# Tuning a minibinder against a RelE/ParE family toxin

The target is a RelE/ParE family toxin from a type II toxin-antitoxin system of Eubacteriales.

Target sequence: MNVVVNDLAKQSLIDINYYNYQYSLRNAIETNRNILFRIHDLEDSPYIGRYIPEMSDKRFREIIYKSSRHSGYRIMYYISENTDTIYIFNILNSKQDFNRILKLHNYFNNYFNF

The starting binder is a helical protein of 72 residues: MTEKEALDLVIKVVMSFLDGSSGDKESLKSKFRSLRAYLEELKKQGEPIDENGEVTYQDLIDFVDEVLELLD

Predicted structure:
């Protein structure tokens, strides 16, 4: 399948990179590298992600990258079978509240194209 | 190069891959090979990126090589 990363997810990668640089350059580089490889894994294995618990629609899935014992990232995507395409629509630190994010985006981001 | 420049380089590699991996892979590979050659030249000059030695030019070259493998 084709993998497309939307602007929100791209901006999240940039933010994650700078956030982790506050701790070390190595941490920032390794985190971005490993998230990239997890995204690439979806190209050949689109259904390895579990359903997103905050959402009731089974088209939406997530895979996890664990960056340390206490941190990780949820890589959230949906599968468009009509276009043979996976859309990465969010990348979220596991400690962030996705329900709160969903409520905020309801007014500003109806263009997620789900 | 500086630490910030190395950080920005990693972001550029990631974004270029994500934007271009479904398109013209040969053009993208050519860009990454040119970057790799530039990093090899900087490595020969011997200046460190990170004063503590945690990240080296070889680490960046290895990353570019891994990304090139994803395009094969």
């Amino acid at each position: 399948m084709n993998v497309v990363v939307n602007d929100l997810a791209k901006q999240s990668l940039i933010d994650i990179n700078y956030y982790n640089y506050q701790y070390s350059l190595r941490n920032a580089i390794e985190t971005n590298r490993n998230i990239l490889f997890r995204i690439h894994d979806l190209e050949d294995s689109p259904y390895i992600g579990r359903y997103i618990p905050e959402m009731s629609d089974k088209r939406f899935r997530e895979i996890i990258y664990k960056s340390s014992r206490h941190s990780g990232y949820r890589i959230m995507y949906y599968i468009s079978e009509n276009t043979d395409t996976i859309y990465i629509f969010n990348i979220l630190n596991s400690k962030q509240d996705f329900n709160r994010i969903l409520k905020l985006h309801n007014y500003f981001n109806n263009y997620f194209n789900f | 190069m500086t630490e910030k420049e190395a950080l920005d380089l990693v972001i550029k590699v990631v974004m270029s891959f994500l934007d271009g991996s479904s398109g013209d892979k040969e053009s993208l590979k050519s860009k990454f090979r040119s970057l790799r050659a530039y990093l090899e030249e900087l490595k020969k000059q011997g200046e460190p990126i990170d004063e503590n030695g945690e990240v080296t030019y070889q680490d960046l070259i290895d990353f570019v090589d891994e990304v090139l493998e994803l395009l094969d």

The site lies mainly along two target helices, one bearing K10, I14, N17, Y18 and Y21, the other L25, R26, I29, N32, R33, L36, F37 and H40, with V5 on a nearby strand. The binder meets it with helices 1 and 3 and a loop.

Nothing here was tested in an assay: all structures and effects on binding are model predictions. Every swap is in the binder, and each design is built from and compared with the incumbent, the best design so far.

## E3L

Q: Binder E3, early in helix 1, hydrogen-bonds to target Y21 and lies against Y21 and L25. What does leucine do here?

A: The design is predicted to bind far worse, and no reliable pose emerges. Glutamate seems to supply something leucine cannot, but there are no contacts to show what.

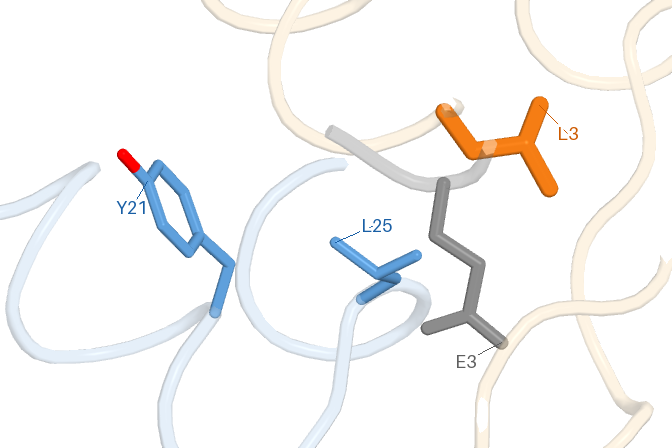
E3L beside target Y21 and L25, with the old side chain gray, the new one orange and target residues blue. These views use one predicted model apiece and draw its polar contacts as dashes; the text follows the consensus of the predictions, so the two can differ.

## F63I

Q: Binder F63 in helix 3 rests against target R33. How does the smaller isoleucine compare?

A: The modelled interaction gets weaker. I63 only grazes target I29 and R33, so the ring probably provides reach and a flat surface for the arginine to lie on.

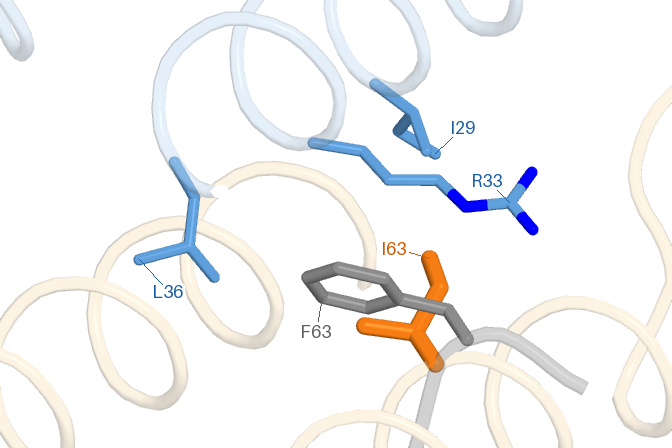
F63I with target I29, R33 and L36.

## E3F + I11K

Q: Binder E3 contacts target Y21 and L25, while I11 in helix 1 meets target I14. What follows from an aromatic ring at 3 and a charge at 11?

A: The pair is predicted to be very damaging. The binder shifts: F3 lies on target Y23, S24 and L25, K11 meets N17, and binder L7 leaves N17, Y18 and Y21. Either swap could be responsible.

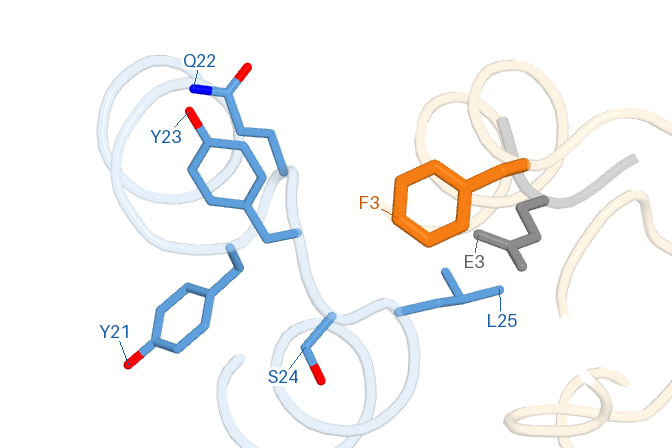
E3F with target Y21 through L25.

## E3V + M15L

Q: Binder E3 bonds to target Y21, and M15 in helix 1 spans target K10, L13 and I14. How do two branched, nonpolar replacements fare?

A: This is expected to be a much weaker binder, with no dependable pose. The failure resembles that of E3L, although M15L may contribute.

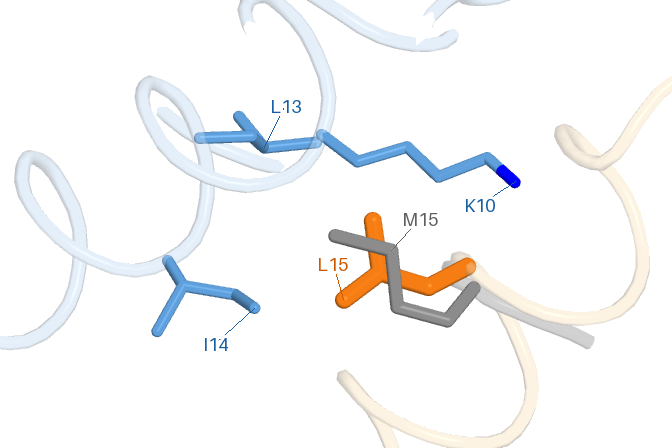
M15L with target K10, L13 and I14.

## L7I + F17Y

Q: In helix 1, binder L7 touches target N17, Y18, Y21 and L25, and F17 touches L36 and H40. What comes of moving a branch and adding a hydroxyl?

A: The modelled interaction gets stronger, and this design becomes the incumbent. I7 keeps leucine's partners and adds target A28, while Y17 stays on L36 and hydrogen-bonds to H40. Binder A6, V10 and F63 gain contact with target L25, N32 and I29, respectively. Closer packing and the new bond may both help. Binder E3 loses L25 and its bond to Y21, so that bond appears dispensable.

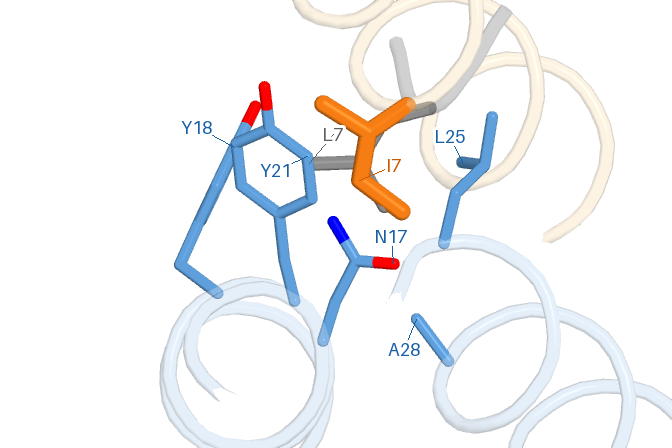
L7I with target N17, Y18, Y21, L25 and A28.

## K4E

Q: Binder K4 in helix 1 just brushes target Y21. Does reversing its charge matter?

A: The swap is predicted to be tolerated, with no real gain, so K4 stays. E4 is equally distant from the tyrosine, suggesting that charge counts for little at this edge.

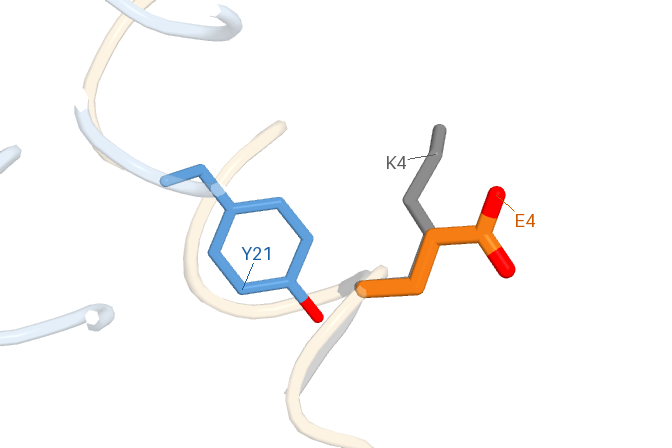
K4E beside target Y21.

## I11V + E54K

Q: Binder I11 now touches target I14, N17 and Y18, and loop residue E54 hydrogen-bonds to target S24 and, through the backbone, R26. What if one shrinks and the other turns positive?

A: Predicted binding hardly changes, and the incumbent stands. V11 loses target I14, and K54 loses S24. The bond to R26 survives, as a backbone bond can when the side chain changes.

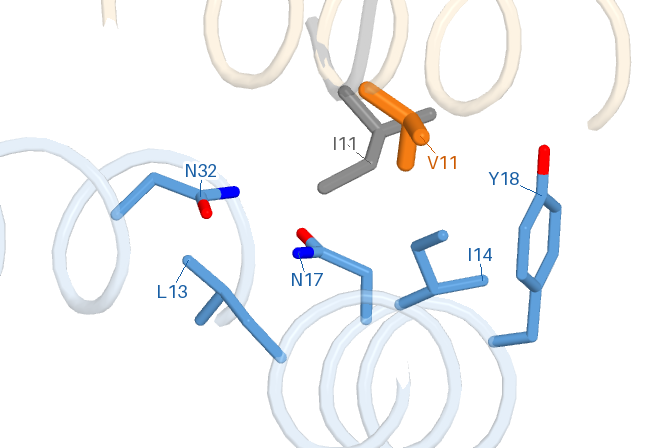
I11V with target L13, I14, N17, Y18 and N32.

## I7P + L70E

Q: Binder I7 sits among target N17, Y18, Y21, L25 and A28, and L70 in helix 3 covers L36, F37 and H40. What do proline and glutamate bring?

A: The design is far inferior by the score. P7 gives up target Y18 and A28, though it makes a backbone bond to N17; E70 bonds to H40 but leaves L36. Proline may distort the helix, and a charge may suit the oily patch poorly, but the two effects cannot be separated.

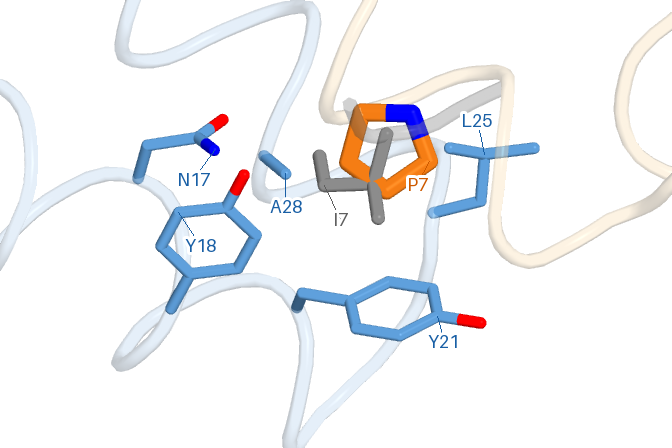
I7P with target N17, Y18, Y21, L25 and A28.

## E3D + V10F

Q: Binder E3 leans on target Y21, and V10 in helix 1 on I29 and N32. How does a shorter acid with a bulkier hydrophobe fare?

A: Binding is predicted to be much worse. D3 moves to target L25 and F10 adds R33, but binder A6, V14 and F63 lose L25, N32 and I29, respectively. The ring may crowd the interface, though E3D could also be at fault.

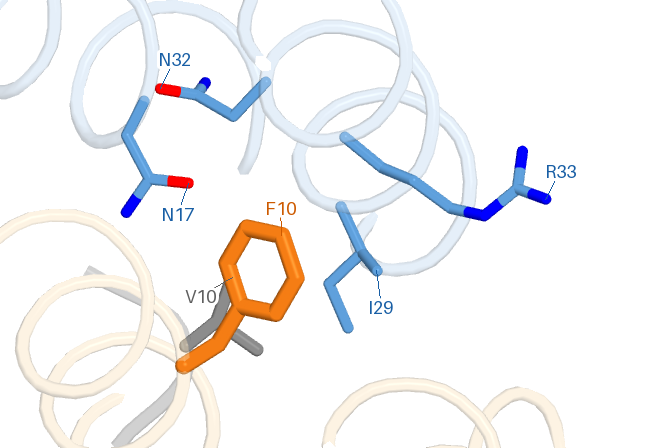
V10F with target N17, I29, N32 and R33.

## I7L + E54T

Q: Binder I7 reaches target N17 and A28 among its partners, and E54 bonds to S24 and R26. What happens with leucine back at 7 and threonine in the loop?

A: This is expected to be a weaker binder. L7 misses target N17 and A28, and T54 keeps only the backbone bond to R26. E54K also lost S24 without an overall penalty, which points tentatively to position 7.

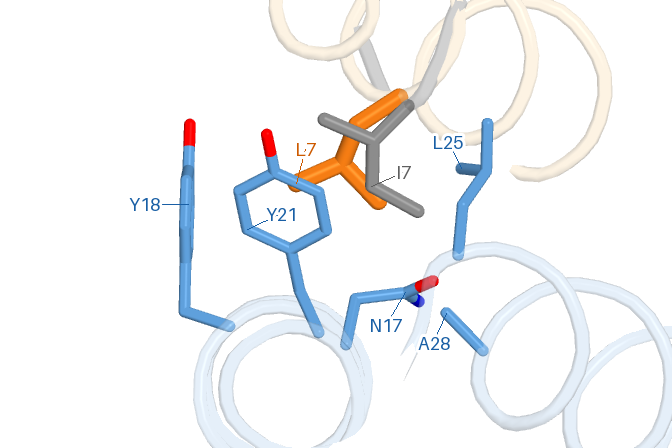
I7L with target N17, Y18, Y21, L25 and A28.

## V14A + L70M

Q: Binder V14 in helix 1 touches target N32 and L36, and L70 covers L36, F37 and H40. What do alanine and methionine change?

A: The score stays about level, and neither swap is kept. A14 touches only target L36, while M70 retains leucine's partners. Position 14 may not need valine's bulk, and 70 seems to accept another hydrophobe.

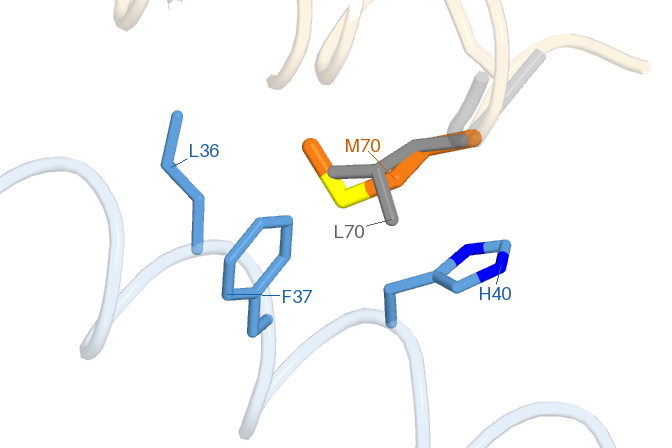
L70M with target L36, F37 and H40.

## I11V

Q: Binder I11 bridges target I14, N17 and Y18. What does valine do on its own?

A: The swap is predicted to be damaging. V11 keeps target N17 and Y18 but falls short of I14, plausibly leaving a gap. E54K may have offset this earlier, though the contacts do not show how.

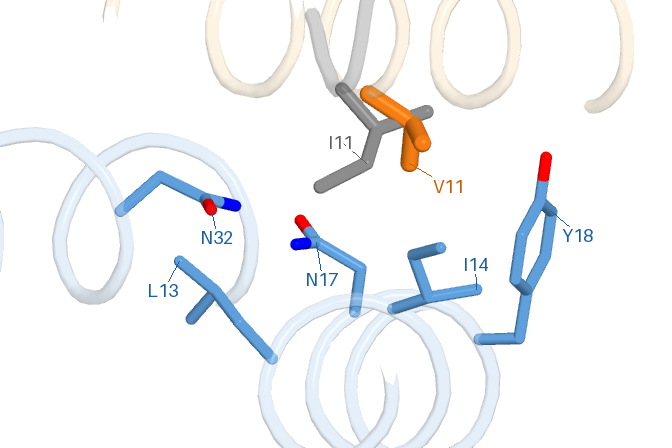
I11V with target L13, I14, N17, Y18 and N32.

## D8E + E54R

Q: Binder D8 in helix 1 hydrogen-bonds to target Y18, and E54 to S24 and R26. What do longer side chains offer?

A: The modelled interaction is essentially unchanged, so the incumbent remains. E8 keeps its bond and also lies against target Y18; R54 holds only the backbone bond to R26. Binder I11 loses target I14 here too, so that contact alone may not explain the I11V result.

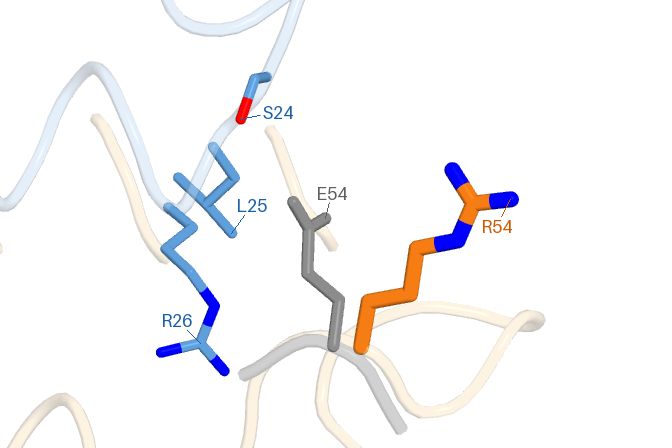
E54R with target S24, L25 and R26.

## L18H

Q: Binder L18 in helix 1 nestles against target V5 and L36. How does histidine compare?

A: The modelled interaction gets much weaker. The binder shifts, and H18 touches target V5 and I39 but not L36. A polar ring probably fits poorly among these aliphatic side chains.

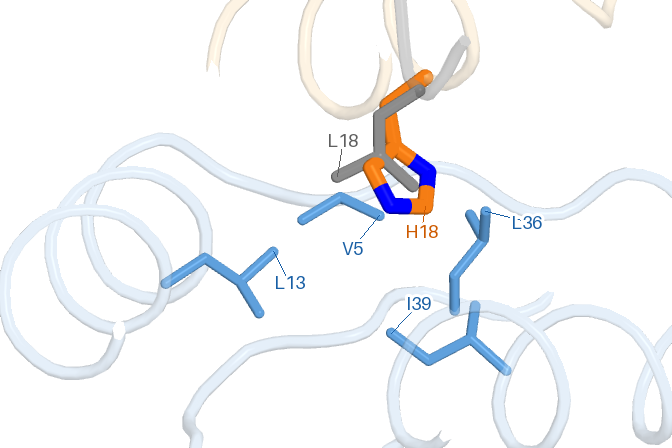
L18H with target V5, L13, L36 and I39.

## I11Y

Q: Binder I11 lies across target I14, N17 and Y18. What does a large aromatic do?

A: The design is predicted to bind worse. Y11 turns toward target L13 and I14, leaving N17 and Y18, and binder I7 loses Y18; a new bond from binder Y17 to target E43 does not compensate. With valine also inferior, isoleucine seems the best-fitting size.

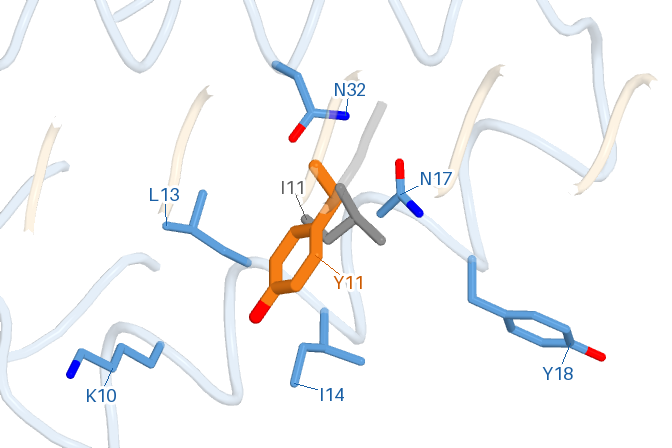
I11Y with target K10, L13, I14, N17, Y18 and N32.

## L60R

Q: Binder L60 in helix 3 makes only glancing contact with target I29. What is the effect of arginine?

A: It is predicted to be severely damaging, leaving no trustworthy pose. So faint a contact cannot explain this; L60 may support the binder's own core, where a charge would be costly.

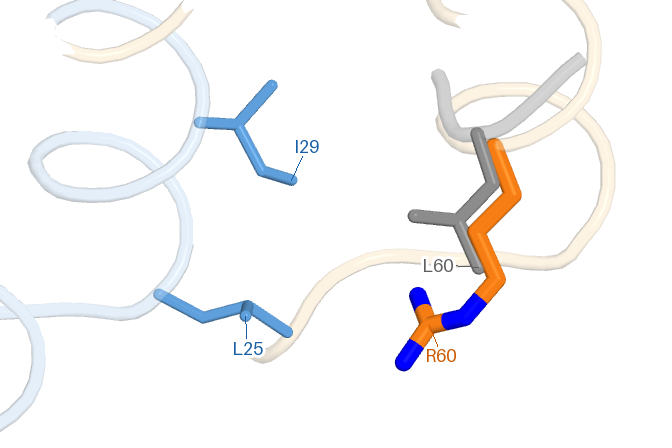
L60R overlaid on the incumbent's pose, with target L25 and I29.

## V14S

Q: Binder V14 sits against target N32 and L36. How does a small polar residue fare?

A: The swap is predicted to be advantageous, and it joins the incumbent. S14 still touches target L36 and now hydrogen-bonds to N32, while binder E3, K4 and F63 gain L25, Y18 and L36, respectively. The hydroxyl probably gives the asparagine a partner that neither valine nor alanine can provide.

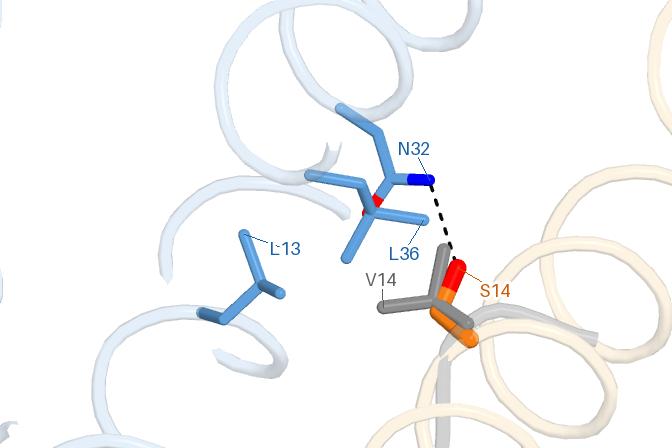
V14S with target L13, N32 and L36.

## L18N

Q: Binder L18 now contacts target V5, L36 and I39. What about asparagine, similar in size but polar?

A: Predicted binding is far worse, and the model finds no convincing pose. Together with L18H, this suggests that the patch needs a nonpolar partner.

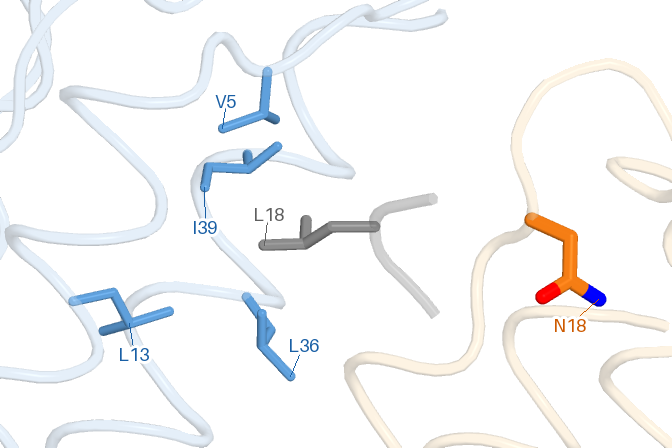
L18N overlaid on the incumbent's pose, with target V5, L13, L36 and I39.

## V67M

Q: Binder V67 in helix 3 scarcely reaches target L36. What does methionine's length do?

A: The predicted effect is neutral, and valine stays. M67 settles against target L36, but binder S14 and L70 lose that residue, so the swap seems to trade contacts rather than add them.

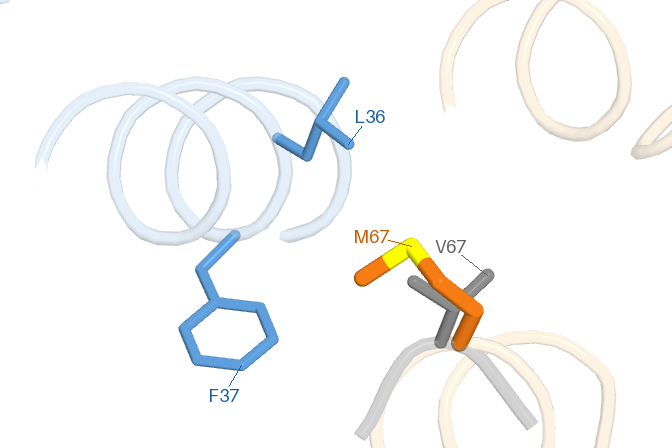
V67M with target L36 and F37.

## What the target wants

The best design carries L7I + V14S + F17Y and is predicted to bind far better than the start, with a confidently modelled interface.

Final sequence: MTEKEAIDLVIKVSMSYLDGSSGDKESLKSKFRSLRAYLEELKKQGEPIDENGEVTYQDLIDFVDEVLELLD

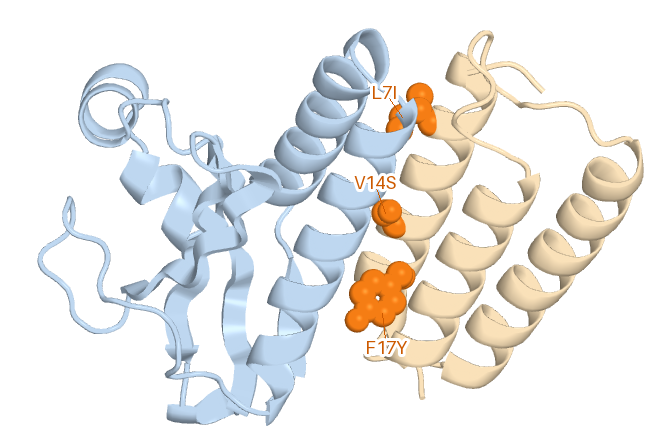
The final complex, with the target pale blue, the binder pale orange and side chains that differ from the start as orange spheres.

The predictions favor aliphatic residues along binder helix 1: isoleucine at 7 against target N17, Y18, Y21 and L25, isoleucine at 11 across I14, N17 and Y18, and leucine at 18 against V5, L36 and I39. Beside these, they favor hydroxyls, with binder S14 bonding to target N32 and Y17 to H40, although the gains at 7 and 17 came together.

In helix 3, the predictions prefer phenylalanine at 63 against target I29, R33 and L36, and accept a hydrophobe at 70 over L36, F37 and H40. Salt bridges from binder D19, D59 and E66 to target K10, R26 and R33, respectively, complete the modelled interface, though none was varied. Binder positions 4, 8, 54 and 67 appear more forgiving.

The predictions argue against polar residues at binder position 18, arginine at 60, resizing I11, shrinking F63 and replacing E3. Proline at 7, phenylalanine at 10 and glutamate at 70 are also suspect, though each appears only alongside another swap.